A minibinder for an MGMT family protein from Desulfuromonadales

A positively charged arginine stood on one helix of the target site, about a turn away from a hydrophobic phenylalanine. The target was an MGMT family protein from Desulfuromonadales, and the binder was a 79-residue minibinder. All structures and effects described here came from computation, and none was measured by experiment.

Target sequence: MAEKKTGLLFQCIYTLVKQIPPGYVCSYGCLAQKVGCTARTVGFALSALPARNDVPWQRIVNSRGMISPRADGGRHQLQRDLLEIEGVCFDGTNRIDLIAHGWNFP

Starting binder: MDLELLDEIGPAKDRIFDEFEVYAREHGDRTVESLRRFFHRRLAEVLRENPEFARVLTPEMAEDMLLFGIEVFLERQAQ

Modelled complex:
């Protein structure tokens, strides 16, 4: 287990993200633990997605249930809009209740 | 092909943040501004040593890396 195979890490991340149904979210850290990488690597993988993709990247949030800052502030608002359309609720401090909306991978 | 290169960039990025944690502890310089300067300097060095990374790593992606790294850094300091 000295190194991960090239090209398989990002694909593993995307495959797991695709399993999250609408109305649910997962934190970067929890997904990273499932994959065997760092939360920063999960964040990087999502940042690397092309504009047209089939990965529900909006369903990944930080450990506080908040949307992470993005270089493109429009993507921050888009993520919130997409999650609200999916039925995810934000409280008065802009946090998602991870007990109510958190996804547990089988 | 691009996924293979992205998989190489990931660990290089994590090393930059690990290096900053050491720097911050040794110098007592734990500000967001110091992390931003450190990241930009180290990433520029990594890109000079690995020019092929520029084929896939855009300035926007680099800024997203930094923003996320700052978030993780601040979470660790709160603990």

The binder met that arginine, Arg40, and that phenylalanine, Phe44, mainly with its first and fourth helices. Each variant was built on the running best, initially the starting binder, and compared with it.

The first variant had aspartate in place of Leu3, which packed against the target's Phe10 from the binder's first helix. The change appeared detrimental to predicted binding and was dropped. The aspartate only grazed the target's Gly7, and the binder's Asp7 lost hydrogen bonds to the backbone of target Leu8 and Leu9. A short, charged side chain was probably a poor neighbor for an aromatic ring.

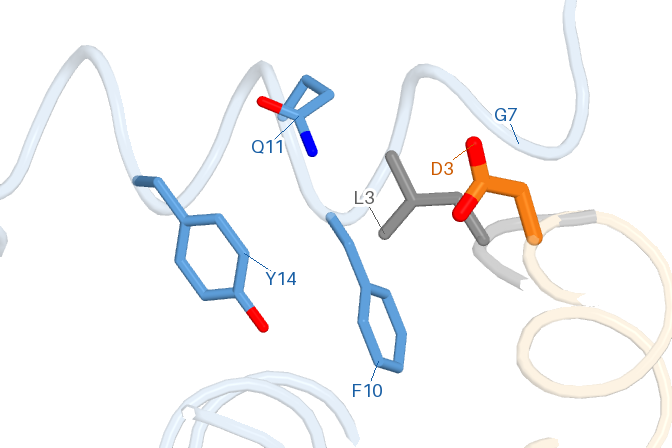
Aspartate in place of Leu3 near target Gly7, Phe10, Gln11 and Tyr14, with the old side chain gray, the new one orange and the target's residues blue. Dashes in these pictures mark polar contacts in a single prediction; some don't hold up in repeat predictions, and the text doesn't count them.

Next came asparagine in place of Glu75, a fourth-helix residue in faint contact with the target's Asn62, Ser63 and Arg64. Once it was introduced, the modelled interaction weakened greatly, and the running best stood. The variant had no reliable pose from which to read contacts. One possibility was that the negative charge had attracted Arg64 even without close contact.

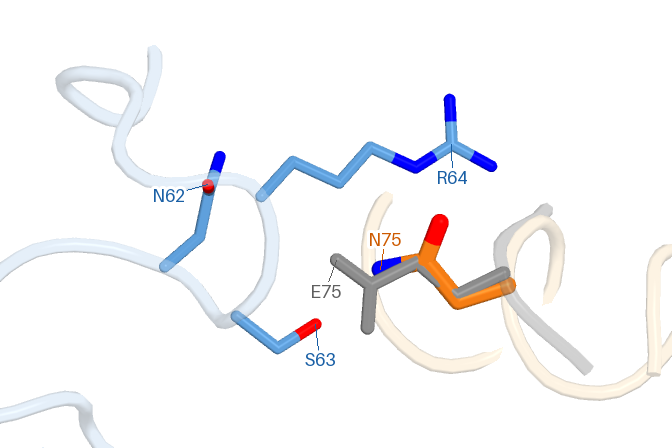
Asparagine in place of Glu75, overlaid on the earlier pose, with target Asn62, Ser63 and Arg64.

Alanine was tried in place of Glu71, one turn back along that helix, where the glutamate packed against and hydrogen-bonded to the target's Asn62 and Ser68. The alanine variant was predicted to bind far worse and was discarded. Its placement was uncertain, but a methyl group cannot form such bonds, which plausibly explained the loss.

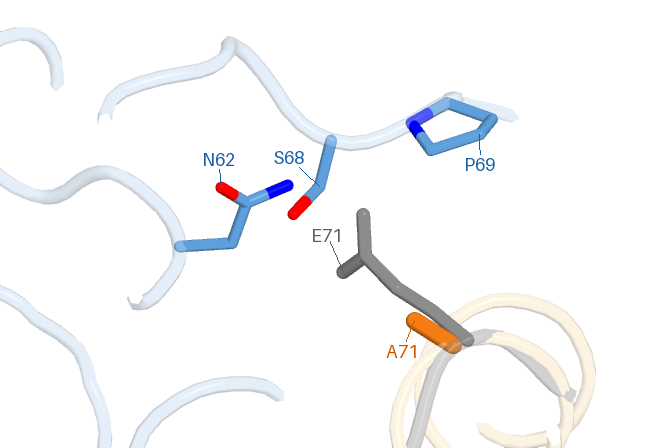
Alanine in place of Glu71, overlaid on the earlier pose, with target Asn62, Ser68 and Pro69.

Methionine in place of Glu71 put a long, nonpolar side chain where the glutamate had met the same target residues. In silico, it lowered affinity sharply, and Glu71 stayed. Again no dependable pose emerged. Since methionine has roughly the reach of glutamate, the missing ingredient was probably the carboxylate.

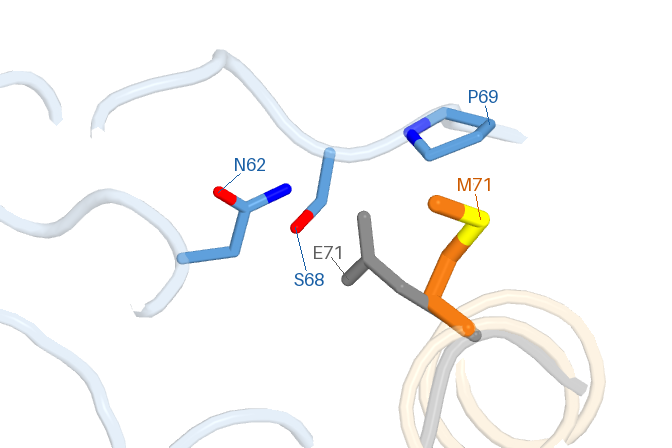
Methionine in place of Glu71, overlaid on the earlier pose, with target Asn62, Ser68 and Pro69.

Another variant carried glutamine in place of Glu75, at the edge of the target's Asn62–Arg64 loop. Relative to the running best, its predicted affinity was much lower, so it was set aside. It could not be positioned with confidence. Glutamine keeps the shape of glutamate while removing its charge, so the result pointed to charge as the useful property here.

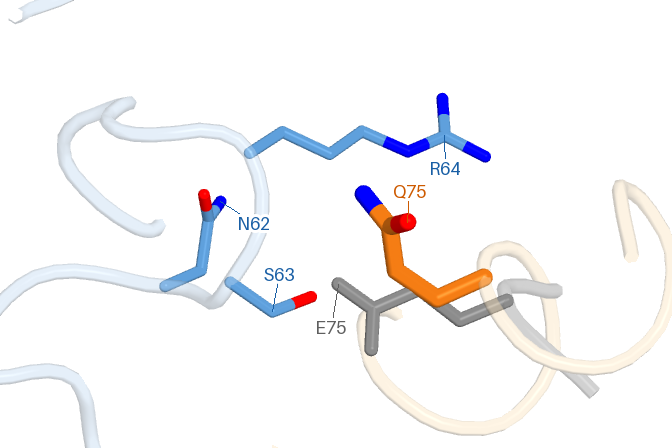
Glutamine in place of Glu75, overlaid on the earlier pose, with target Asn62, Ser63 and Arg64.

Histidine then went in place of Met61, which lay against the target's Phe44 and Ala48 from the fourth helix. The model said this weakened the interface, and the methionine was retained. The new contacts were too uncertain to describe. A rigid, polar ring may have fitted this greasy patch less well than a flexible, nonpolar chain.

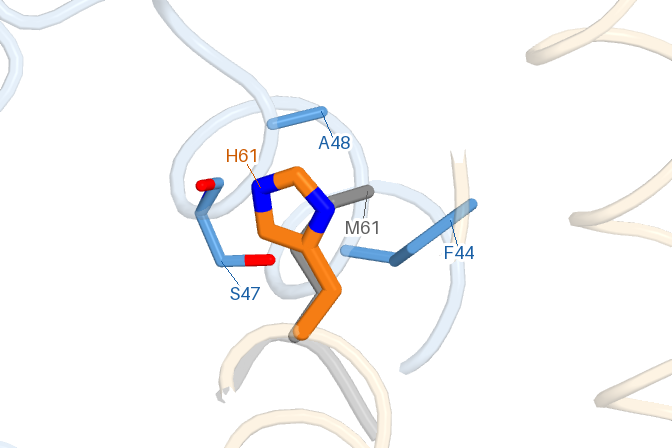
Histidine in place of Met61, with target Phe44, Ser47 and Ala48.

Tyrosine was tested in place of Asp14, a first-helix residue that formed a salt bridge with the target's Arg40 and hydrogen bonds with its Thr38 and Thr41. The change appeared highly detrimental to computed binding and was not kept. No trustworthy pose was found, but a bulky neutral ring presumably could not replace a compact acid paired with arginine.

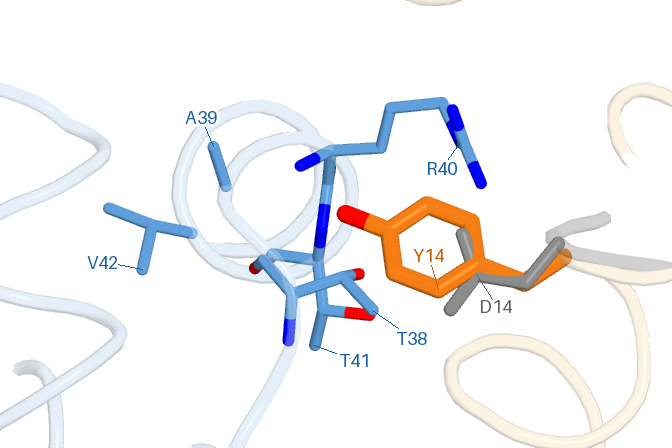
Tyrosine in place of Asp14, overlaid on the earlier pose, with target Thr38, Ala39, Arg40, Thr41 and Val42.

One variant combined tyrosine in place of Arg30 with lysine in place of Arg76. Arg30 sat in a binder loop with no steady target contact, while Arg76, on the fourth helix, held a positive charge near the target's Arg40. Once both were introduced, the predicted interaction strengthened, and this became the running best. Tyr30 made no lasting contact either, Lys76 still placed a like charge by Arg40, and the binder's Asp64 gained packing against target Ser47. These contacts did not clearly explain the gain, and neither change could be credited alone.

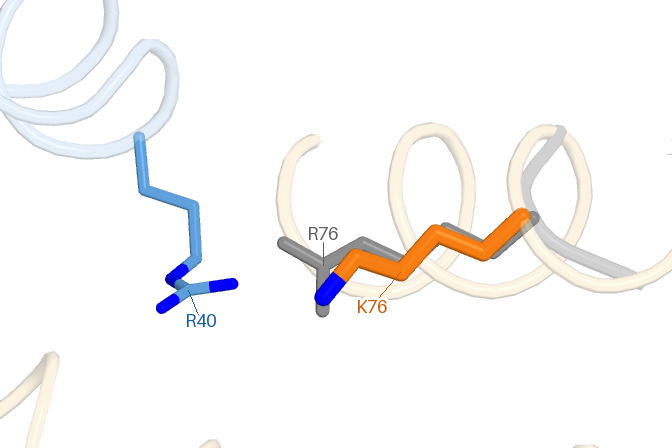
Lysine in place of Arg76, with target Arg40.

Histidine was then put in place of Pro11, a first-helix residue that did not consistently touch the target. This variant was predicted to bind better and was carried forward. His11 also stayed clear of the target, but contacts shifted elsewhere. The binder's Glu75 gained a hydrogen bond to target Ser63, its Leu3 reached target Gln11, and its Asp7 moved toward target Thr6 while losing backbone bonds to Gly7 and Leu8. Proline disrupts helical hydrogen bonding, so its removal may have let the helix settle differently.

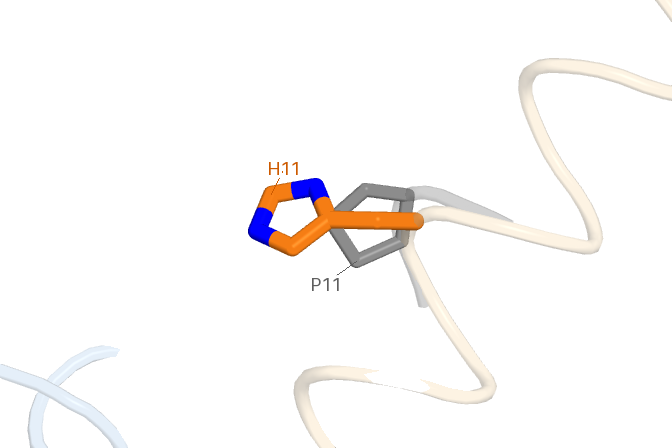
Histidine in place of Pro11, with no target residue close enough to be drawn.

Leucine followed in place of Lys13, which in the running best packed against the target's Arg40 and Phe44 from the first helix and hydrogen-bonded to its Thr41. In silico, affinity rose greatly, and the variant became the running best. Leu13 kept only the contact with Phe44. The binder's Met1 reached target Pro50 and its Asp7 regained target Gly7, while its Leu3 left target Phe10 and its Leu6 left Phe44. Leucine probably helped by covering the aromatic ring without bringing a positive charge near Arg40, a benefit that seemed to outweigh the lost hydrogen bond.

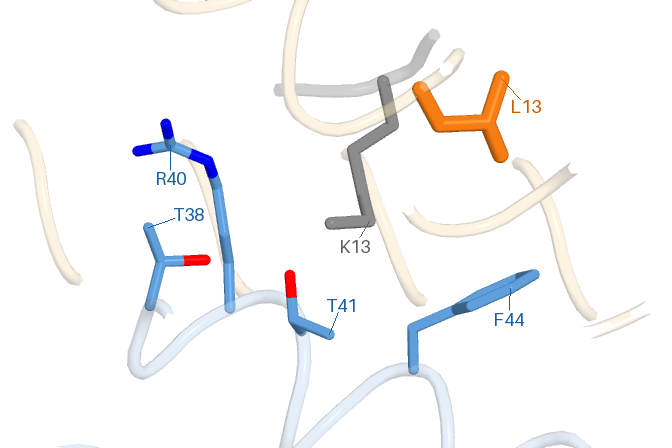
Leucine in place of Lys13, with target Thr38, Arg40, Thr41 and Phe44.

The next change was tryptophan in place of Asp14, which at this stage bonded to the target's Thr38 and to both the backbone and the charged group of Arg40. Relative to the running best, predicted affinity fell steeply, and the aspartate remained. Trp14 packed against target Thr38, Arg40 and Thr41 and hydrogen-bonded to Thr41, but the salt bridge was gone, and the binder's Asp7 lost its backbone bonds to target Leu8 and Leu9. As with tyrosine, aromatic bulk apparently could not make up for the acid.

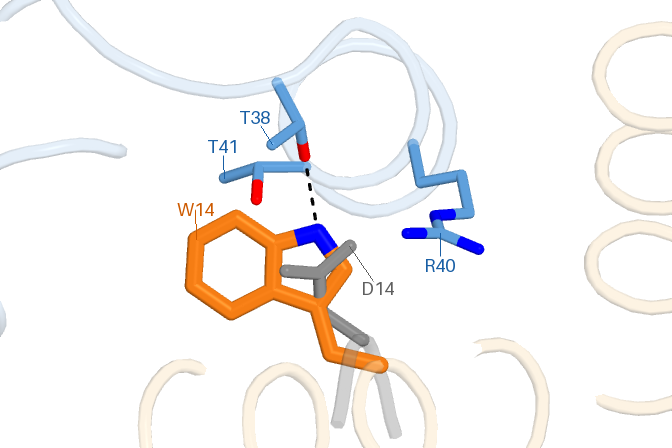
Tryptophan in place of Asp14, with target Thr38, Arg40 and Thr41.

Tyrosine was placed at the start of the first helix in place of Leu3, which by now rested only on the target's Gly7. The model said the interface was about as strong as before, so the running best stood. Tyr3 spread across target Gly7, Phe10, Gln11 and Tyr14, while the binder's Leu6 lost contact with target Ala48. That loss may have offset the broader packing, or this edge of the site may have had little to give.

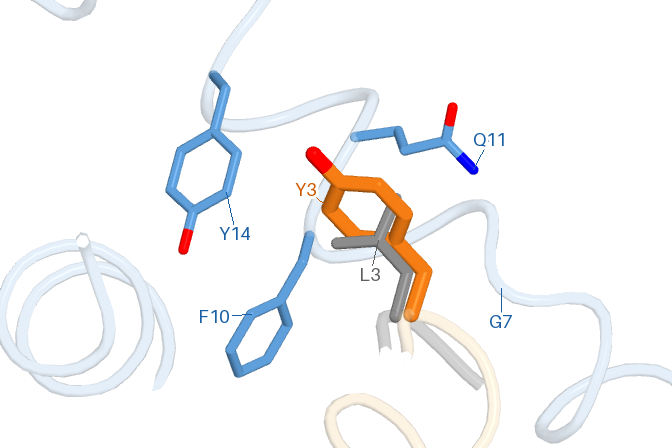
Tyrosine in place of Leu3, with target Gly7, Phe10, Gln11 and Tyr14.

Glutamine was tried in place of Asp64. From the fourth helix, this aspartate formed a salt bridge with the target's Arg70 and hydrogen bonds with its Ser47 and the backbone of its Ala71. The change appeared detrimental to predicted binding and was dropped. Gln64 bonded to the backbone of target Pro69 and Ala71 and still packed against Arg70, but the salt bridge and the Ser47 bond disappeared. A neutral amide seemed only a partial substitute for the acid.

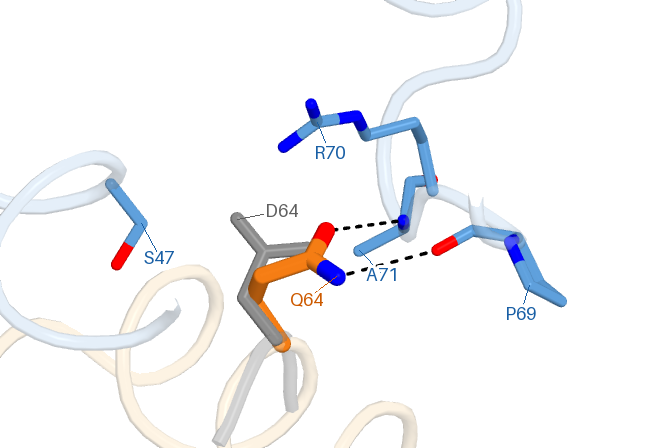
Glutamine in place of Asp64, with target Ser47, Pro69, Arg70 and Ala71.

Another variant had aspartate in place of Glu75, which now hydrogen-bonded to the target's Ser63. Once it was introduced, the modelled interaction persisted essentially unaltered, and the glutamate was kept. Asp75 traded the Ser63 bond for a salt bridge with the target's Arg64. Although both amides had been tested on an earlier binder, the comparison suggested that negative charge mattered more here than length.

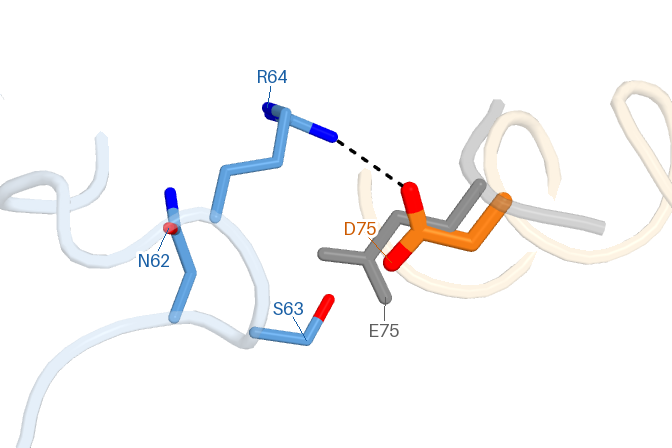
Aspartate in place of Glu75, with target Asn62, Ser63 and Arg64.

Methionine was also tested in place of Leu3, the residue resting on the target's Gly7. This variant was predicted to bind about as well and did not displace the running best. Met3 kept that contact and reached the target's Tyr14. Taken with the tyrosine and aspartate results, this suggested a position that tolerated various large, uncharged side chains without rewarding extra contact.

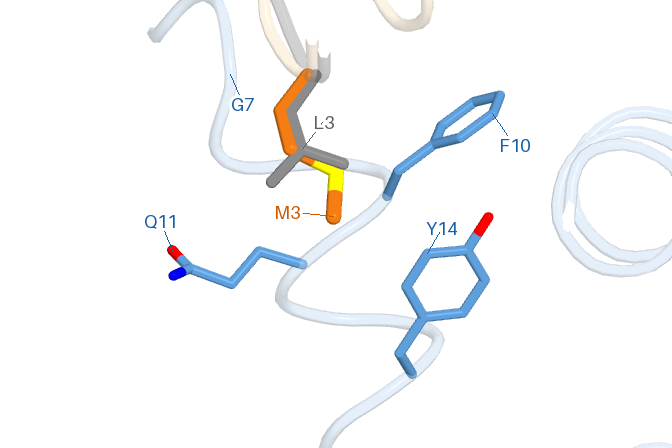
Methionine in place of Leu3, with target Gly7, Phe10, Gln11 and Tyr14.

Tyrosine then went in place of Asp64, the partner of the target's Ser47, Arg70 and Ala71. In silico, it lowered affinity by a wide margin and was discarded. Tyr64 packed against Ser47 and Arg70 but made neither the hydrogen bonds nor the salt bridge, and the binder's Phe68 and Glu71 lost packing against target Ser68 and Asn62, respectively. It probably fared worse than glutamine because it gave up the remaining polar contacts and added bulk.

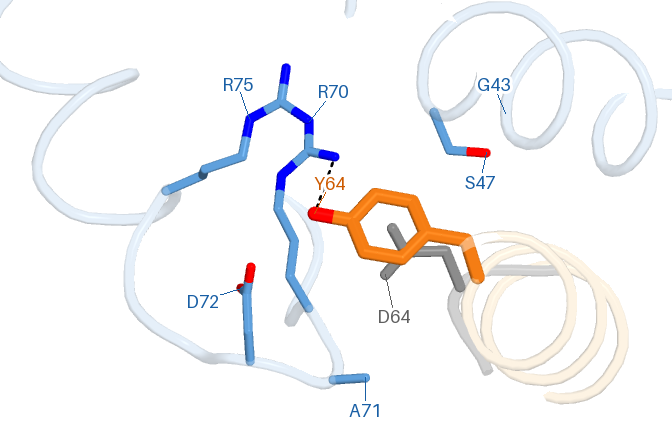
Tyrosine in place of Asp64, with target Gly43, Ser47, Arg70, Ala71, Asp72 and Arg75.

The best design overall carried His11, Leu13, Tyr30 and Lys76. It was predicted to bind far better than the starting binder, with a confidently modelled interface.

Final binder: MDLELLDEIGHALDRIFDEFEVYAREHGDYTVESLRRFFHRRLAEVLRENPEFARVLTPEMAEDMLLFGIEVFLEKQAQ

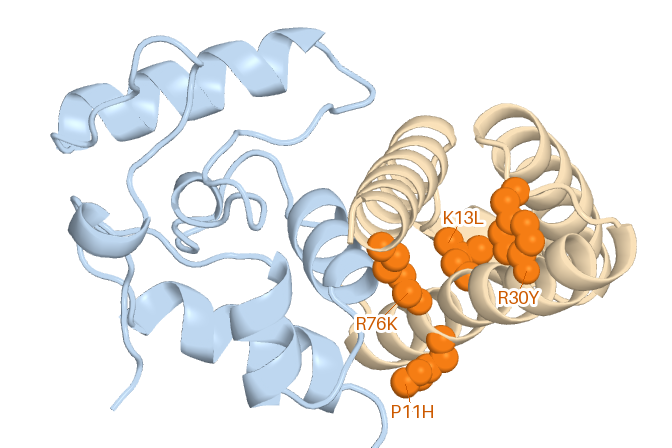
The whole final complex, with the target pale blue, the binder pale orange and the side chains that differ from the start shown as orange spheres.

For this target, the predictions favored a nonpolar center bordered by acids. The target's Phe44 was best met by hydrophobic side chains at binder positions 13 and 61, supported by the binder's Ile9, Leu57 and Met65. Around that center, they favored aspartate at binder position 14 for target Arg40, aspartate at 64 for target Ser47 and Arg70, glutamate at 71 for target Asn62 and Ser68, and either acid at 75 near target Ser63 and Arg64. The binder's Asp7, Asp18 and Phe68 also contributed contacts but were never varied, and position 3 accepted leucine, methionine or tyrosine.

The predictions disfavored neutral replacements for the tested acids, including aromatic rings that offered packing instead. They also argued against lysine at binder position 13, histidine at 61, aspartate at 3 and proline at 11 within the first helix.